Researcher: The target is a DUF1493 family protein from an unclassified Duganella: MKNYIWNELENFVRKEVGVFPAKILKRDTSLEDDLDVTGDDSDIFMEKFFGHFQVNVGDFDIDRYFSGEGGGLLGMLTKAILLKNAGKPNKIPLTLGMLEKAIVLKIWDTKQIESGI

The starting binder is a nanobody, numbered sequentially along its chain: QVQLVESGGGLVQAGGSLRLSCAASGSISPFIQMGWYRQAPGKQREVVATSNSNGLTNYADSVKGRFTISRDNDKNTVDLQMNNLKPEDTADYYCRAVQLDPDDYLEVYWGQGTQVTVSS

A model of the two together, with the target as the first chain:
């Protein structure tokens, strides 16, 4: 059962992100840092993820895991301004293992999905 | 080890109601999720409703407004109140429970199932 869900998740990620065949995907692989899923691509990826695996959005907060919209220099400047006003950044890597947990639970439950991080 | 025992299934006329109950035994650790799945003849098993330990609930679109999941964490039980039943709700209903083990893996447990038949 665990291998079936992982295989389906890996296939989905490779298709949606366009991952090179030689790249090894692991449960600790990060969407933003390792796979460059940022900006509008993060919104699109997560929308397709929830739809494809029929996972209830639950308490998912995209800003908890991804940089702000618009990547690149302008996005970086915008984020720097927001961080100055908000204090410390609270950025948590969203990993493939966390996606796997969401598929098993059929709902995004932030506390349970981030357990063990 | 962990055992899940369902009860409450049976035959009911369309528009009627049933209450399913599931009791978990054989575990000291709490379950992070308990819920109900169903499988109609010739179809794949699908989620009906889930209840997380923090109160988050999930319902299949086809049962929203008709089914209500409720949970008693002290007794490790989960119930499914099914109202306004339709013939398409006919299925084997399975209790499912999920624990987080110490290595951060999810352990999934299933009951043996209880049959619900809704006659037209």
């Amino acid at each position: 059962m665990k291998n079936y869900i992982w295989n389906e998740l890996e296939n989905f990620v490779r298709k949606e992100v366009g991952v090179f065949p030689a790249k090894i995907l692991k449960r600790d692989t990060s969407l933003e840092d390792d796979l460059d899923v940022t900006g509008d691509d993060s919104d699109i990826f997560m929308e397709k993820f929830f739809g494809h695996f029929q996972v209830n959005v639950g308490d998912f907060d995209i800003d908890r895991y991804f940089s702000g919209e618009g990547g690149g220099l302008l996005g970086m400047l915008t984020k720097a301004i927001l961080l100055k006003n908000a204090g410390k950044p609270n950025k948590i890597p969203l990993t493939l293992g966390m996606l796997e947990k969401a598929i098993v639970l059929k709902i995004w439950d932030t506390k349970q999905i981030e357990s063990g991080i | 080890q962990v055992q899940l025992v369902e009860s409450g299934g049976g035959l009911v006329q369309a528009g009627g109601s049933l209450r399913l109950s599931c009791a978990a035994s054989g575990s000291i650790s709490p379950f992070i999720q308990m819920g109900w799945y169903r499988q109609a003849p010739g179809k794949q098993r699908e989620v009906v409703a889930t209840s997380n330990s923090n109160g988050l609930t999930n319902y299949a679109d086809s049962v929203k407004g008709r089914f209500t999941i409720s949970r008693d964490n002290d007794k490790n039980t989960v119930d499914l109140q099914m109202n306004n039943l339709k013939p398409e709700d006919t299925a084997d209903y399975y209790c499912r429970a999920v624990q987080l083990d110490p290595d951060d893996y999810l352990e999934v447990y299933w009951g043996q199932g209880t049959q619900v038949t809704v006659s037209s």

Where do they meet?

Modeller: Every structure and effect described here is computed rather than measured. The site is mainly a stretch of helix and loop from target K101 to S115, where hydrophobic V104, L105 and I107 lie among charged and polar residues. All three of the nanobody's CDR loops reach it.

Researcher: What does I32V do in CDR1?

Modeller: Predicted binding is about the same. Valine rests against target Q112 as isoleucine does, so the extra carbon seems dispensable. The starting design stays.

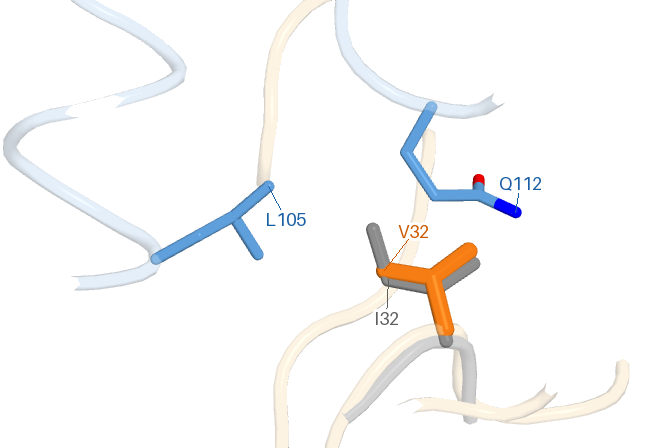
I32V beside target L105 and Q112, with the old side chain gray, the new one orange and target residues blue. Only one of the repeated predictions is pictured each time, with dashes for its possible hydrogen bonds; the discussion ignores those that don't recur across predictions.

Researcher: And I32Q?

Modeller: The modelled interaction gets weaker. Isoleucine sits against target Q112, whereas glutamine cannot be placed reliably. A flexible polar side chain may suit this spot poorly.

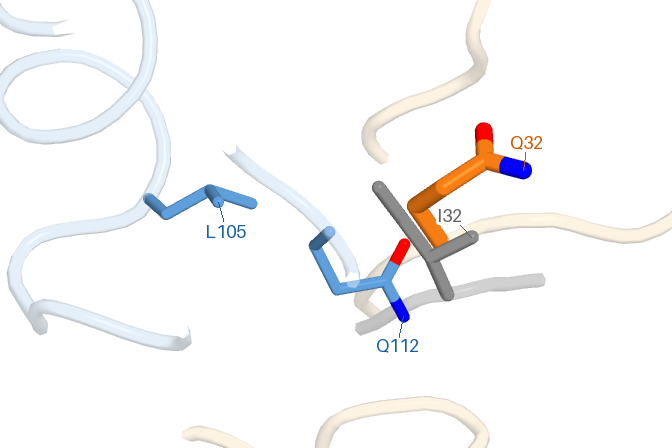
I32Q with target L105 and Q112.

Researcher: What about N54H/L106D, in CDR2 and CDR3?

Modeller: That candidate is predicted to bind worse. Originally, binder N54 hydrogen-bonds to target D109, and binder L106 lies against target K101, V104 and L105. Neither replacement has a dependable position. Putting a charge on that largely hydrophobic patch could be costly, but the two effects are inseparable.

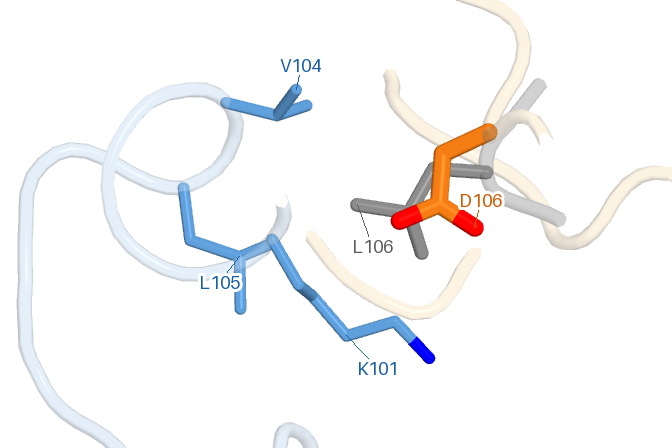
L106D with target K101, V104 and L105.

Researcher: How does N52S/L56W fare in CDR2?

Modeller: Predicted binding is far weaker. Binder N52 normally hydrogen-bonds to target D109, while binder L56 covers target I107 and D109. The new arrangement is uncertain; serine may be too short, tryptophan too bulky, or both.

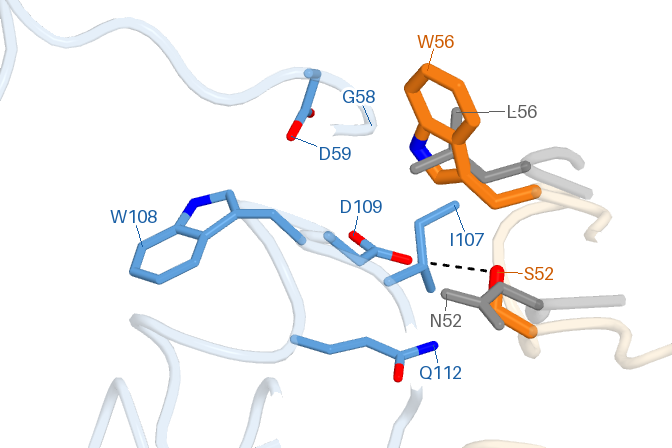
N52S/L56W with target I107, W108, D109 and Q112.

Researcher: And Q33L/L56H, across CDR1 and CDR2?

Modeller: The modelled interaction gets much weaker, with neither new residue clearly placed. Binder Q33 leans on target L105 and hydrogen-bonds to its backbone, a bond leucine's side chain cannot make. Histidine may also be a poorer partner for target I107 than the leucine it replaces.

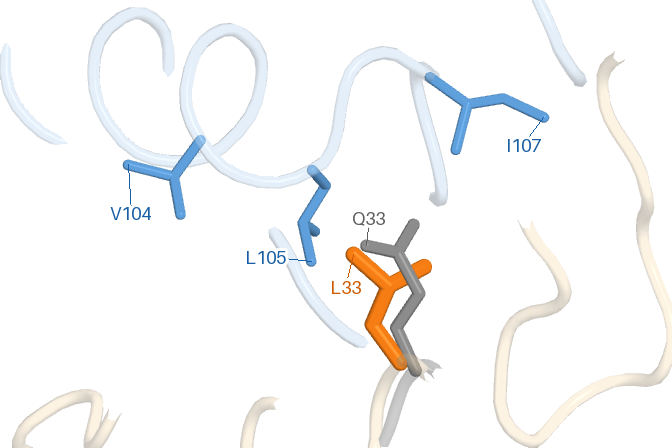
Q33L laid onto the earlier design's pose, with target V104, L105 and I107.

Researcher: Back in CDR1, what does I32T do?

Modeller: It is predicted to bind worse, and the packing against target Q112 gives way to an uncertain placement. Threonine resembles the tolerated valine in shape but carries a hydroxyl, which suggests that polarity is the problem.

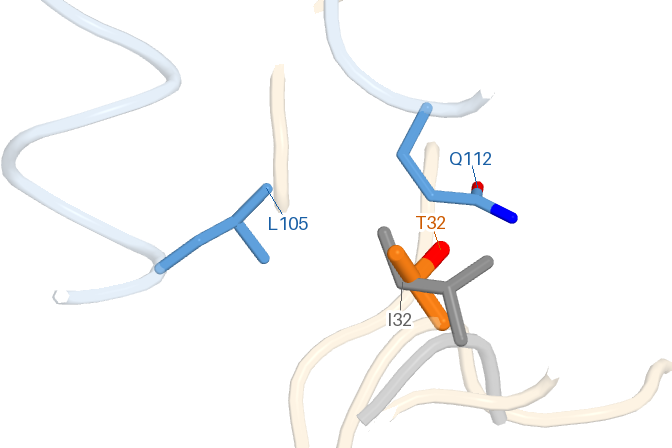
I32T with target L105 and Q112.

Researcher: What happens with N54D in CDR2?

Modeller: Predicted binding is stronger, making this the best design so far. A hydrogen bond to target D109 becomes a close approach of two negative charges, ordinarily unfavorable, so the local contacts don't explain the gain. Elsewhere, binder Y105 now meets target R27, which may contribute.

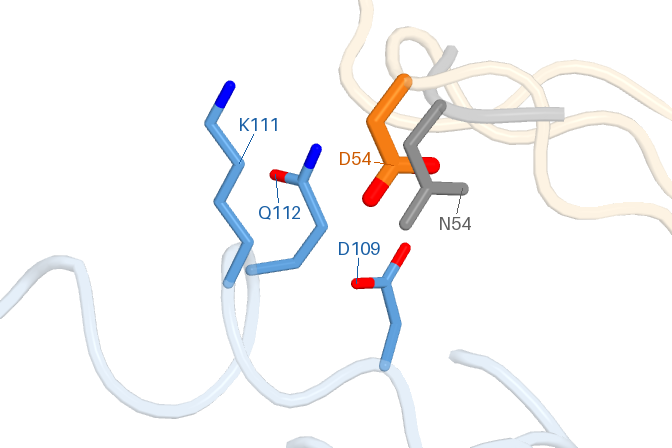
N54D with target D109, K111 and Q112.

Researcher: With N54D carried forward, what about Q33M/Y105G, in CDR1 and CDR3?

Modeller: This candidate is predicted to bind far worse, and its geometry is unclear. Methionine cannot reproduce glutamine's hydrogen bond to the backbone of target L105, and glycine has no ring to lay against target R27. Either loss could matter.

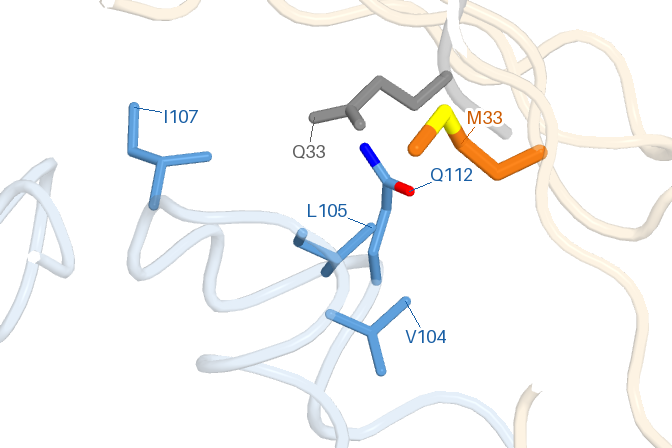
Q33M with target V104, L105, I107 and Q112.

Researcher: And D104L in CDR3?

Modeller: The modelled interaction gets much weaker. Aspartate forms a salt bridge with target K101, while leucine has no reliable placement. The cause need not be the lost charge, since a bulky hydrophobic group may simply fit this loop position badly.

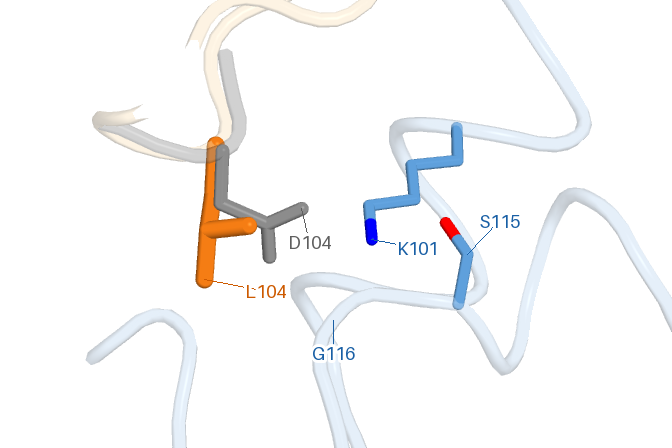
D104L laid onto the earlier design's pose, with target K101, S115 and G116.

Researcher: What comes of I32L/T57R, in CDR1 and CDR2?

Modeller: Predicted binding hardly changes, and neither substitution is kept. In the best design so far, binder I32 touches target L105 and Q112. Leucine keeps only the latter and adds a hydrogen bond to it through its own backbone; binder N52 also engages target Q112. Binder T57 merely grazes target I107, and arginine finds no lasting partner. New contacts need not bring a net gain.

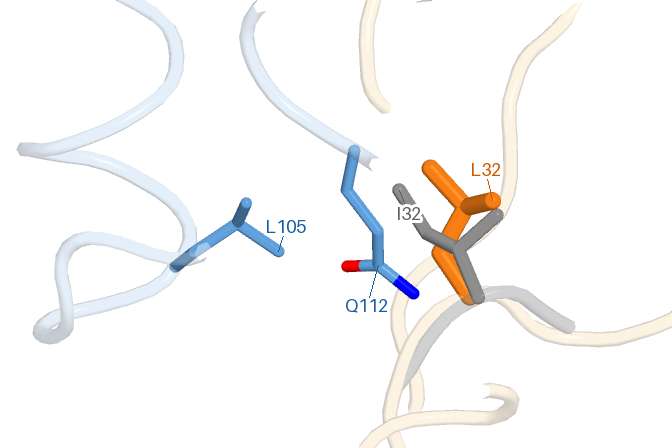
I32L with target L105 and Q112.

Researcher: How about L56G/R96Q, in CDR2 and CDR3?

Modeller: Predicted binding is much weaker, and neither new residue can be located with confidence. Glycine removes the side chain covering target I107 and D109. Glutamine, shorter than arginine, may miss the hydrogen bond to the backbone of target V104. Their separate costs are unknown.

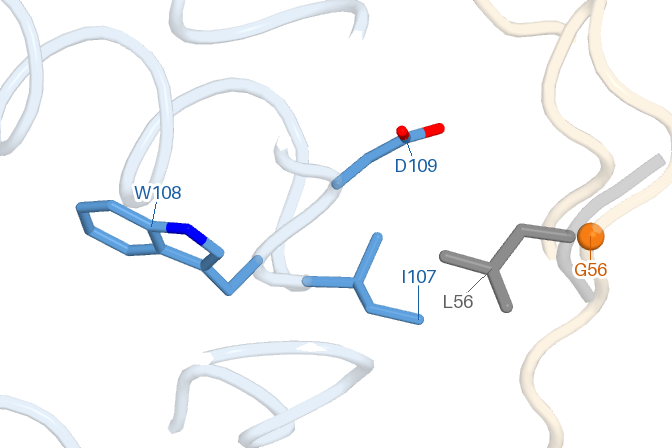
L56G laid onto the earlier design's pose, with target I107, W108 and D109.

Researcher: And S53I/D104G, in the same two loops?

Modeller: The modelled interaction gets stronger, and both join the best design so far. Yet serine's hydrogen bond to target Q112 and aspartate's salt bridge to target K101 both dwindle to glancing touches, so the contacts don't account for it. Glycine might let CDR3 relax in a way leucine cannot. In this combination, at least, that salt bridge is dispensable.

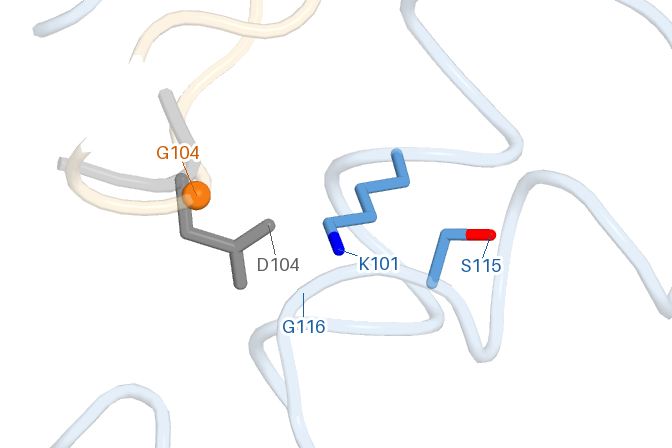
D104G with target K101, S115 and G116.

Researcher: On that background, what does S29I/Y105I do?

Modeller: It is predicted to bind about equally well, and is not carried forward. Binder position 29, in CDR1, has no consistent target contact with either residue. In CDR3, the tyrosine's packing with target R27 disappears, as does a salt bridge between binder E107 and target K2, while binder L100 settles against target S115. These shifts may offset one another.

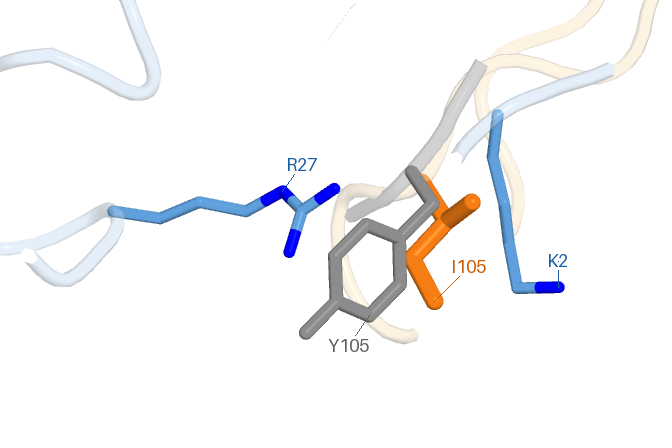
Y105I with target K2 and R27.

Researcher: What about D54R in CDR2?

Modeller: Predicted binding is far weaker. Aspartate sits near the like-charged target D109, so a positive residue looks attractive on paper, but arginine finds no well-defined position. With asparagine and aspartate both accommodated, size may matter more here than charge pairing.

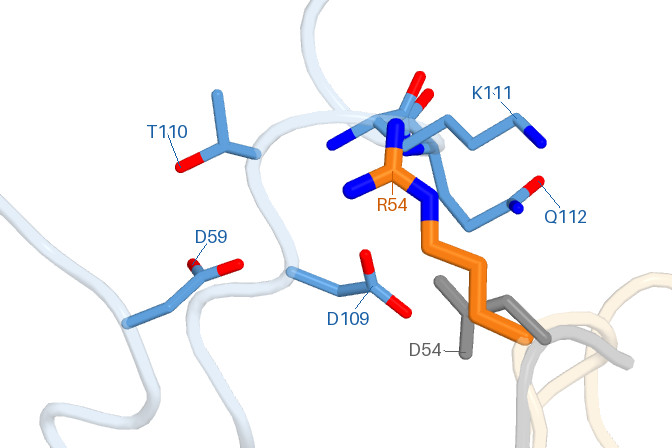
D54R laid onto the earlier design's pose, with target D59, D109, K111 and Q112.

Researcher: How does I32V behave in the present background?

Modeller: The modelled interaction is essentially unchanged, so isoleucine stays. Valine keeps the contact with target Q112 and gives up the one with target L105, apparently at little cost.

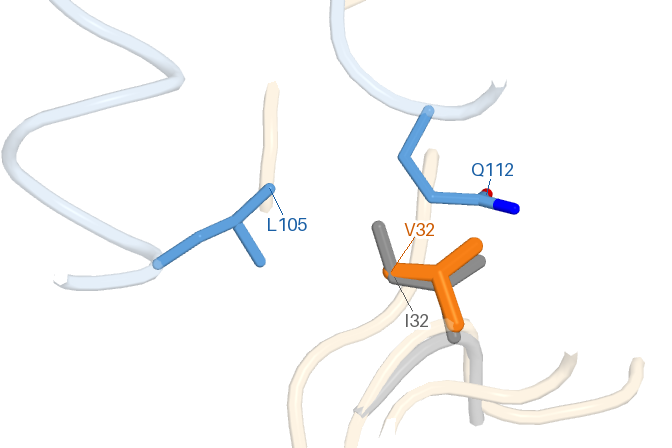
I32V with target L105 and Q112.

Researcher: And L100E/Y105I, both in CDR3?

Modeller: This candidate is predicted to bind better and becomes the best design so far. Leucine only brushes target K101 and S115, whereas glutamate makes a salt bridge with the first and a hydrogen bond with the second. Isoleucine loses tyrosine's contact with target R27. Since the earlier pair containing Y105I was neutral, glutamate is the likelier contributor, though it is not tested alone.

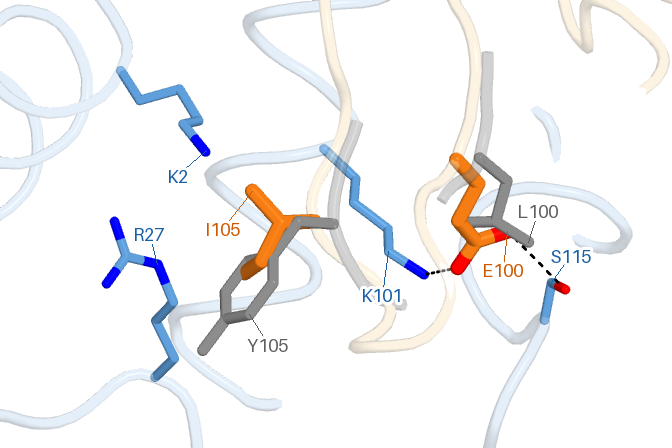
L100E/Y105I with target K2, R27, K101 and S115.

Researcher: From there, what does E100Q/E107I do in CDR3?

Modeller: Predicted binding is weaker. Glutamine hydrogen-bonds to target K101 but loses the salt bridge and the bond to target S115. Isoleucine gives up the salt bridge to target K2. Binder N58 also loses its bond to the backbone of target K106, and binder L106 its contact with target L105. The two acids may help seat the wider interface, but their roles aren't separated.

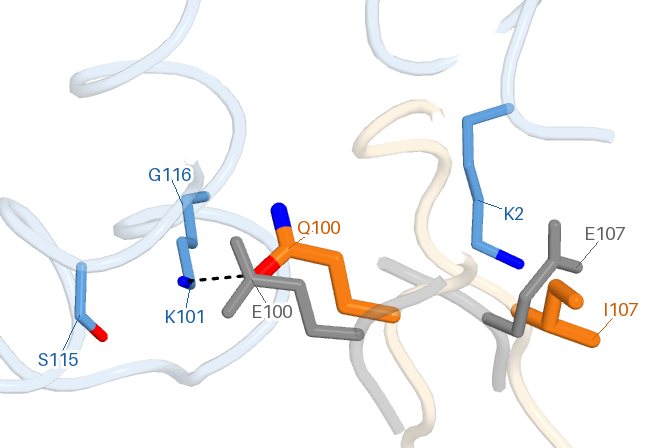
E100Q/E107I with target K2, K101, S115 and G116.

Researcher: Which design is best overall?

Modeller: The one carrying S53I/N54D/L100E/D104G/Y105I: QVQLVESGGGLVQAGGSLRLSCAASGSISPFIQMGWYRQAPGKQREVVATSNIDGLTNYADSVKGRFTISRDNDKNTVDLQMNNLKPEDTADYYCRAVQEDPDGILEVYWGQGTQVTVSS

It is predicted to bind far better than the start, with moderate confidence in the modelled interface.

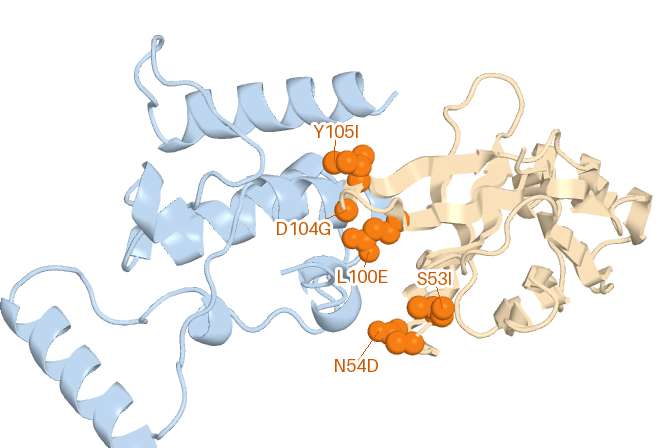
The final complex, with the target pale blue, the binder pale orange and side chains that differ from the start as orange spheres.

Researcher: What does this target want from a binder?

Modeller: The predictions favor a hydrophobic center, with binder L56, V98 and L106 covering target V104, L105 and I107, and isoleucine, valine or probably leucine at binder position 32. Around it, binder Q33, N58 and R96 hydrogen-bond to the target's backbone, and binder N52 to target D109. Glutamates at binder positions 100 and 107 pair with target K101 and K2, and aspartate is preferred at binder position 54 despite the neighboring acid.

On the binder, the predictions argue against polar residues at 32, arginine at 54 and leucine at 104. Replacing Q33, N52, L56, R96 or L106 also looks risky, although that evidence comes entirely from paired substitutions.